User: The target is an ACT domain-containing protein from Phenylobacterium.

Target sequence: MAESAPSPRRTFLLETAPEADALLRVLAPFAALGARILALEAREAQGRTSIRIEAEGVGGEAGDHLAERLRRLPFVMQVGVVWRLEAAT

Starting nanobody, numbered sequentially: QVQLQESGGGLVQAGGSLRLSCAASEHLSSRYALGWFRQAPGKEREFVAAINWNGRITYYADSVKGRFTISRDNAKRTQYLQMSSLKPEDTAVYYCAAGDNPLFVAFEEEYDYWGQGTQVTVSS

Model: All structures and binding outcomes here come from computed models of the complex, not from measurements.

User: The first trial is L103N, in the binder's CDR3, where leucine rests against the target's E41, R43 and R52. Is association predicted to become less stable?

Model: No, predicted association becomes more stable, and this variant becomes the incumbent. N103 only grazes the target's R43. A polar side chain may suit these charged surroundings, though the contacts alone don't explain the gain.

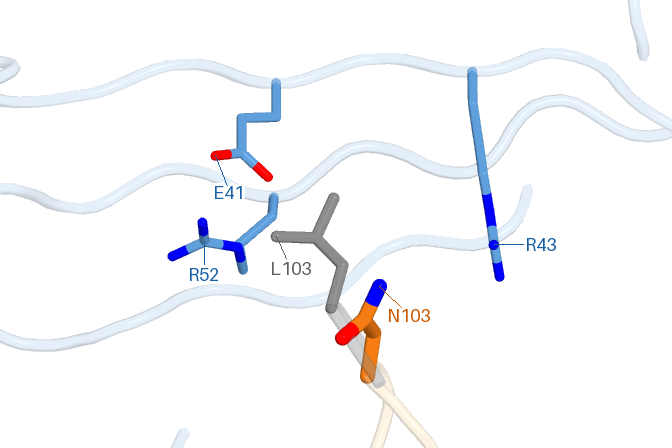
L103N beside the target's E41, R43 and R52, with the old side chain gray, the new one orange and target residues blue. In every panel, a dashed line is a polar contact in that particular model; only those that persist from model to model count as bonds in the text.

User: The binder's Y59, in CDR2, lies against the target's R84. Would you class Y59D as affinity-enhancing, affinity-reducing or neutral?

Model: Strongly affinity-reducing, by prediction, and the complex cannot be modelled reliably. Aspartate could pair with arginine in principle, but it probably cannot replace the broad surface that tyrosine offers.

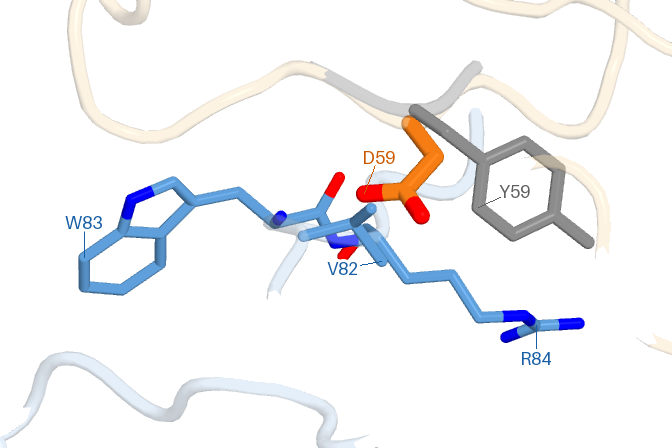
Y59D overlaid on the incumbent's pose, near the target's V82, W83 and R84.

User: Next come I57V and Y59N together. I57 touches the target's R84 and E86, and Y59 touches R84. Keep, cut or indifferent?

Model: Cut; predicted binding worsens sharply, with no dependable placement of the binder. Both side chains shrink, possibly removing support around the target's R84, but this trial cannot separate their effects.

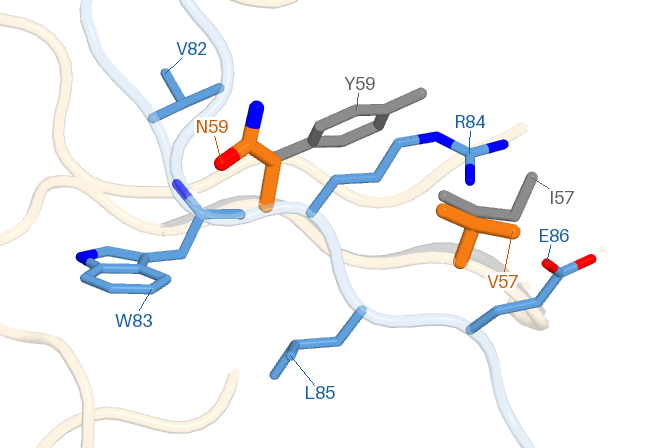
I57V and Y59N overlaid on the incumbent's pose, along the target's V82 to E86.

User: The binder's T58 forms a backbone-to-backbone hydrogen bond with the target's L85. Would T58K hurt binding?

Model: No real effect is predicted, so the incumbent keeps threonine. K58 makes the same hydrogen bond. Because that bond joins main chains, the side chain probably matters little.

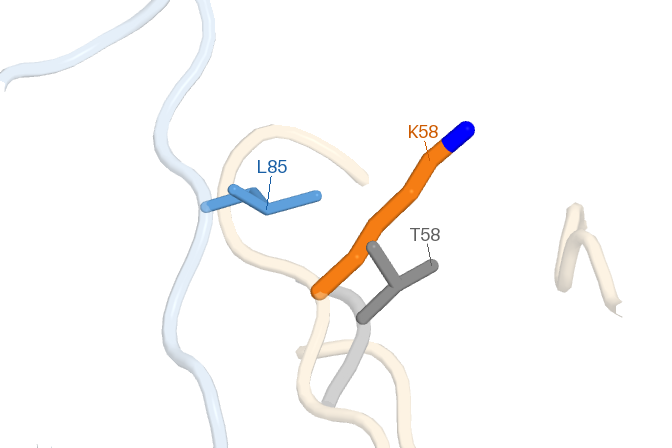
T58K beside the target's L85.

User: I57 contacts the target's R84 and E86, while F107, in CDR3, covers the target's L13, L14 and Q78. Where does a variant with I57Q and F107G stand against the incumbent?

Model: Far behind in predicted binding, and its position on the target is uncertain. Glycine removes an entire ring from a partly hydrophobic patch, a plausible cost, though I57Q may contribute too.

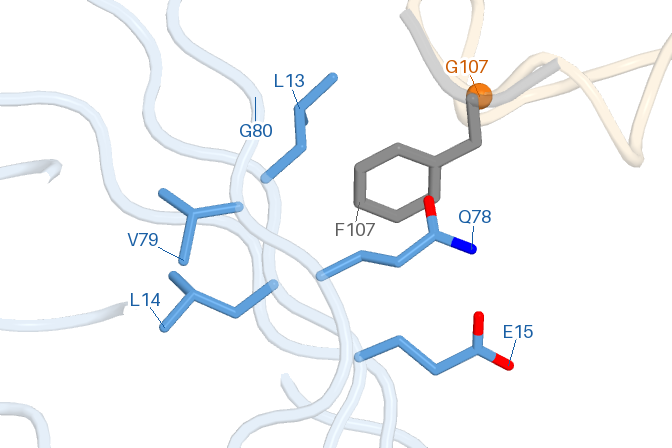
F107G overlaid on the incumbent's pose, near the target's L13, L14 and Q78.

User: Now Y59N alone, replacing the ring against the target's R84. True or false: it and the incumbent should bind about equally?

Model: False; the variant is predicted to bind far worse and yields no trustworthy arrangement. This mutation therefore does damage without I57V. A neutral amide fares as poorly as aspartate, suggesting that the problem is losing tyrosine rather than adding charge.

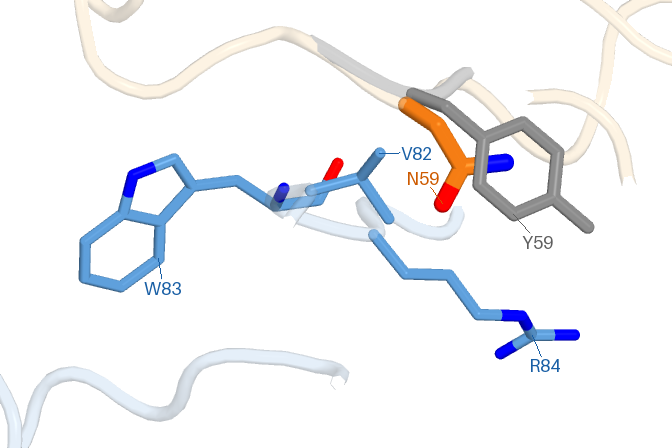
Y59N overlaid on the incumbent's pose, near the target's V82, W83 and R84.

User: Does F107M, replacing the phenylalanine over the target's L13, L14 and Q78, destabilize the association?

Model: Yes, modelled association becomes less stable, and the new contacts are uncertain. Methionine is hydrophobic but flexible, so the patch may prefer a flat, rigid partner.

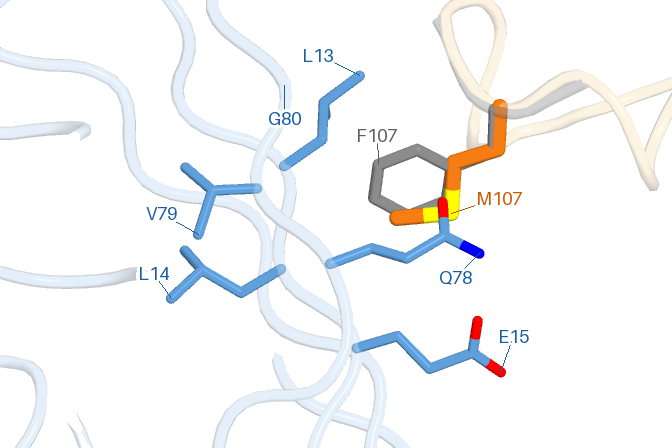
F107M overlaid on the incumbent's pose, near the target's L13, L14 and Q78.

User: Y59V puts valine where tyrosine meets the target's R84. Does that enhance affinity, reduce it or leave it unchanged?

Model: It greatly reduces predicted affinity, leaving the binder without a reliable placement. Hydrophobicity alone seems insufficient: short, branched valine probably cannot lie along arginine as a ring can.

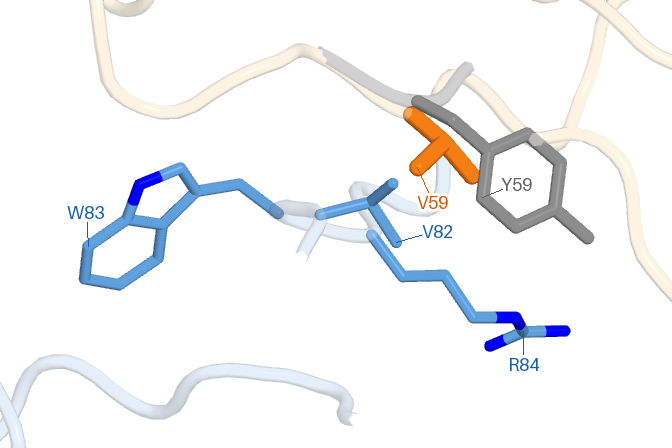
Y59V overlaid on the incumbent's pose, near the target's V82, W83 and R84.

User: The binder's F104, in CDR3, presses against the target's L13, S50 and I51. What is your call on F104V?

Model: Cut; predicted binding worsens, and the model gives no dependable contacts to explain why. Valine branches close to the backbone, so it might restrict the loop's shape while also giving up the ring's contacts.

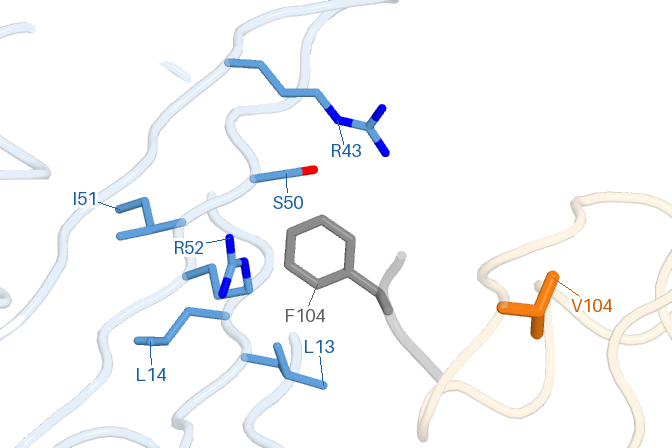
F104V overlaid on the incumbent's pose, near the target's L13, S50 and I51.

User: Y59 meets the target's R84, and F107 meets its L13, L14 and Q78. Would Y59F with F107Y hurt binding?

Model: Yes, the pair is predicted to hurt badly, and the complex is poorly defined. Both rings survive, with one hydroxyl removed and another added. At least one site seems sensitive to that small difference, but the pair doesn't reveal which.

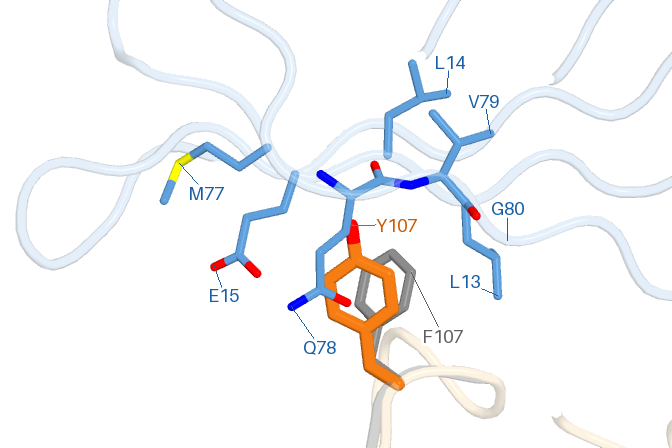
F107Y overlaid on the incumbent's pose, near the target's L13, L14 and Q78.

User: F104 contacts the target's L13, S50 and I51, and the binder's A106 brushes the target's L13, G80 and V82. How does F104I with A106D compare with the incumbent?

Model: It falls far behind in predicted binding, with no credible fit. Isoleucine branches like valine, and aspartate may bring charge into nonpolar surroundings. Either could be responsible.

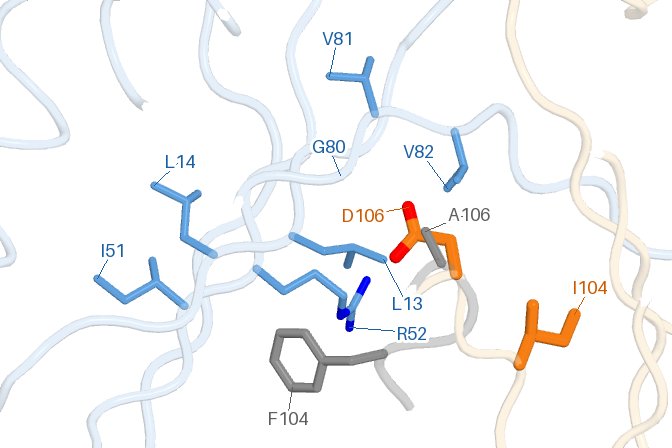
F104I and A106D overlaid on the incumbent's pose, near the target's L13, I51, G80 and V82.

User: F107W enlarges the ring over the target's L13, L14 and Q78. Is it true that binding should stay about equal?

Model: False; the variant is predicted to bind worse, and its placement is unreliable. Aromatic character is apparently not enough, perhaps because tryptophan is too wide for the space phenylalanine occupies.

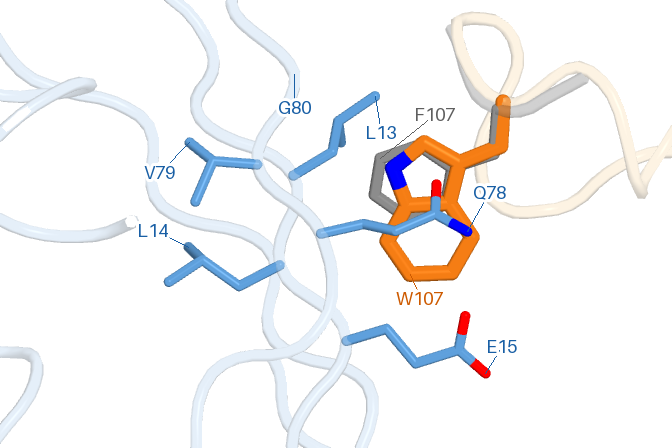
F107W overlaid on the incumbent's pose, near the target's L13, L14 and Q78.

User: F104G removes the side chain touching the target's L13, S50 and I51. Does association become less stable?

Model: No, predicted association becomes much more stable, making this the incumbent. G104 only skims the target's L13 and E15, but other binder residues gain: N103 reaches the target's S50, F107 reaches G80, and Y59 hydrogen-bonds to R84. Glycine's small size and flexibility probably let the loop settle in a way that phenylalanine and valine do not.

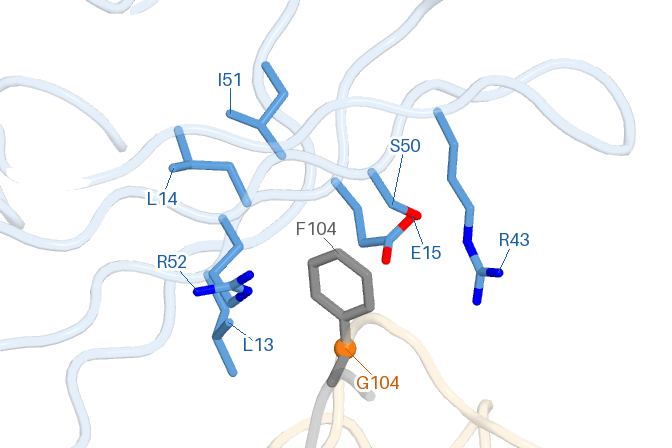
F104G near the target's L13, E15, S50 and I51.

User: The binder's N101 has a hydrogen bond involving backbone with the target's R43, and F107 now spans the target's L13 to E15 and Q78 to G80. How would you classify N101E with F107N?

Model: As strongly affinity-reducing in the prediction, with no well-defined complex. Asparagine probably cannot cover both strands as phenylalanine does, although the effect of N101E is not isolated.

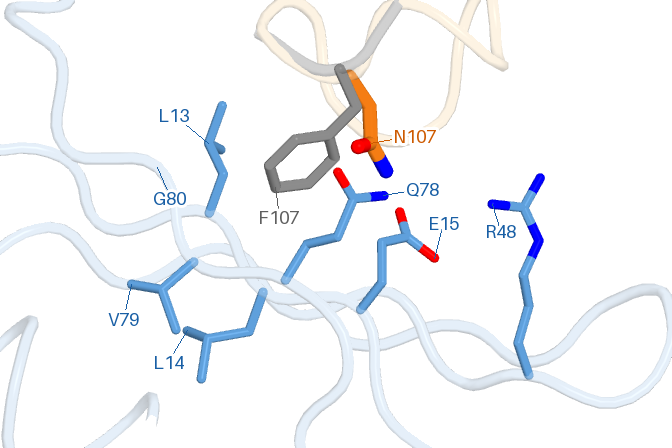
F107N overlaid on the incumbent's pose, near the target's L13 to E15 and Q78 to G80.

User: G104 lightly touches the target's L13 and E15. Keep or cut G104Y, or is it immaterial?

Model: Cut; predicted binding worsens greatly. Y104 lies against the target's L13, S50 and R52, but the binder's N103 loses its contact with S50 and F107 loses G80. Those contacts came with glycine, which suggests that a ring here holds its neighbors away from the target.

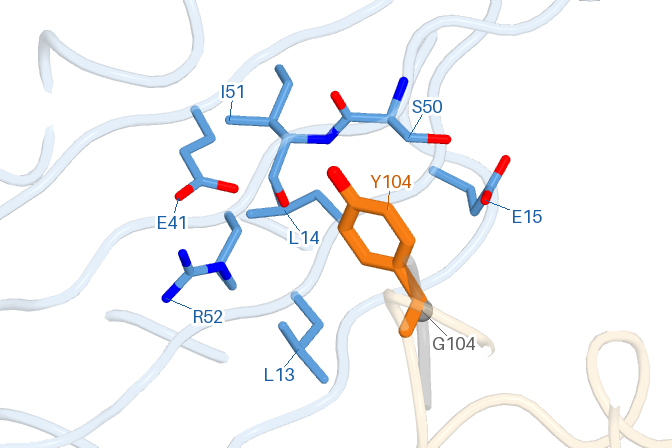
G104Y near the target's L13, S50 and R52.

User: Would I57S hurt, given that isoleucine rests on the target's R84 and E86?

Model: Yes, it is predicted to hurt. S57 makes only glancing contact with the target's R84, L85 and E86, and a new contact between the binder's Y59 and the target's V82 doesn't compensate. Isoleucine's bulk probably helps by covering the nonpolar stems of those charged side chains.

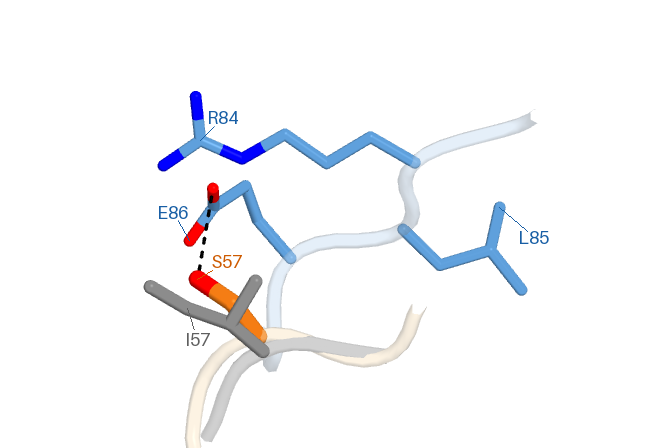
I57S beside the target's R84, L85 and E86.

User: In CDR3, P102 grazes the target's R43, and N103 contacts R43 and S50. Where does P102D with N103L stand against the incumbent?

Model: Far ahead in predicted binding, so both mutations carry forward. D102 forms a salt bridge with the target's R43, and L103 lies across E41, A42, R43 and S50. The binder's N101 gains hydrogen bonds to the target's R43 and S50, while Y59 loses its hydrogen bond to R84.

Charge pairing and broader contact plausibly both help, but neither mutation is isolated. Leucine is also the residue that the first trial replaced, so its value may depend on having D102 and G104 beside it.

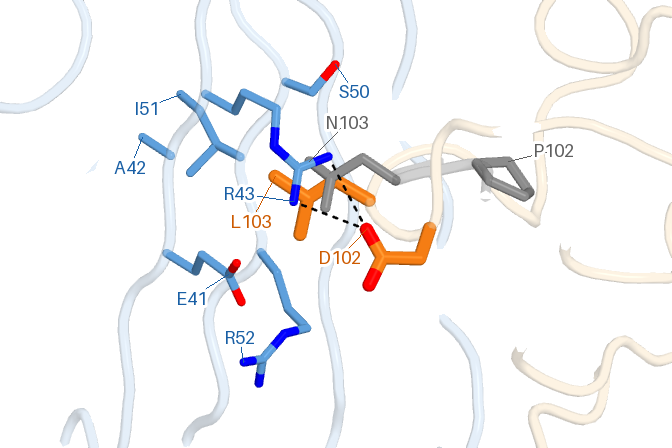
P102D and N103L near the target's E41, A42, R43 and S50.

User: Y59 lies against the target's R84, and F107 covers its L13 to E15 and Q78 to G80. True or false: Y59G with F107S should bind about as well as the incumbent?

Model: False; it is predicted to bind far worse, and the binder has no convincing placement. Losing both rings probably weakens two separate patches, though their shares are unknown.

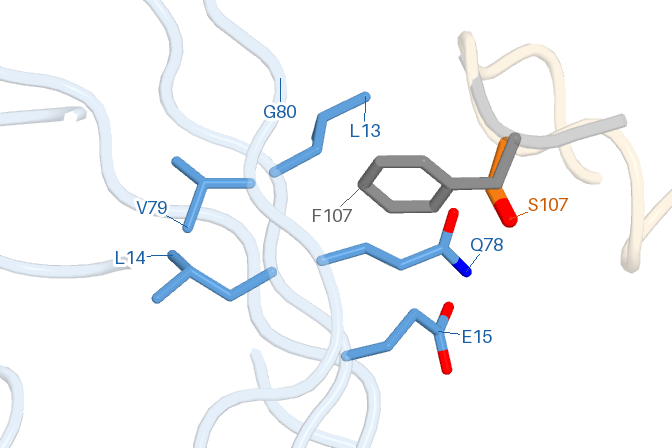
F107S overlaid on the incumbent's pose, near the target's L13 to E15 and Q78 to G80.

User: Which design is best overall?

Model: The one carrying P102D and F104G, with position 103 back at its original leucine. It is predicted to bind far better than the start, and its interface is modelled with confidence.

Final sequence: QVQLQESGGGLVQAGGSLRLSCAASEHLSSRYALGWFRQAPGKEREFVAAINWNGRITYYADSVKGRFTISRDNAKRTQYLQMSSLKPEDTAVYYCAAGDNDLGVAFEEEYDYWGQGTQVTVSS

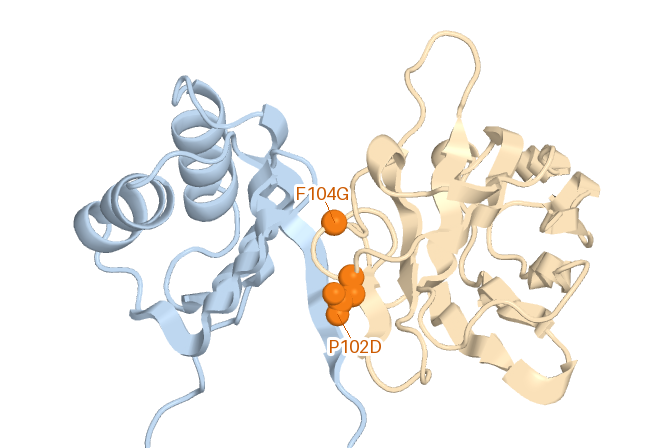
The whole final complex, with the target pale blue, the binder pale orange and side chains that differ from the start as orange spheres.

User: What does this target want from a binder?

Model: The predictions favor pairing with the target's backbone, through hydrogen bonds from the binder's R56, T58 and Y60 to the target's A87, L85 and W83. Position 58 tolerates lysine, whereas the side chains meeting the target's R84 are more demanding: bulky isoleucine at 57 and tyrosine at 59. The binder's framework also contributes, with F47 against the target's V82 and D62 salt-bridged to R10, though neither is varied here.

In CDR3, the predictions favor phenylalanine at 107 to span the target's L13 to E15 and Q78 to G80, and glycine at 104, apparently to let its neighbors approach. Around the target's R43 and S50, they favor the combination of hydrogen-bonding N101, acidic D102 and hydrophobic L103.

They argue against shrinking 57 to serine, putting small side chains at 59, replacing F107 even with methionine or tryptophan, and filling 104 with a ring or a branched side chain.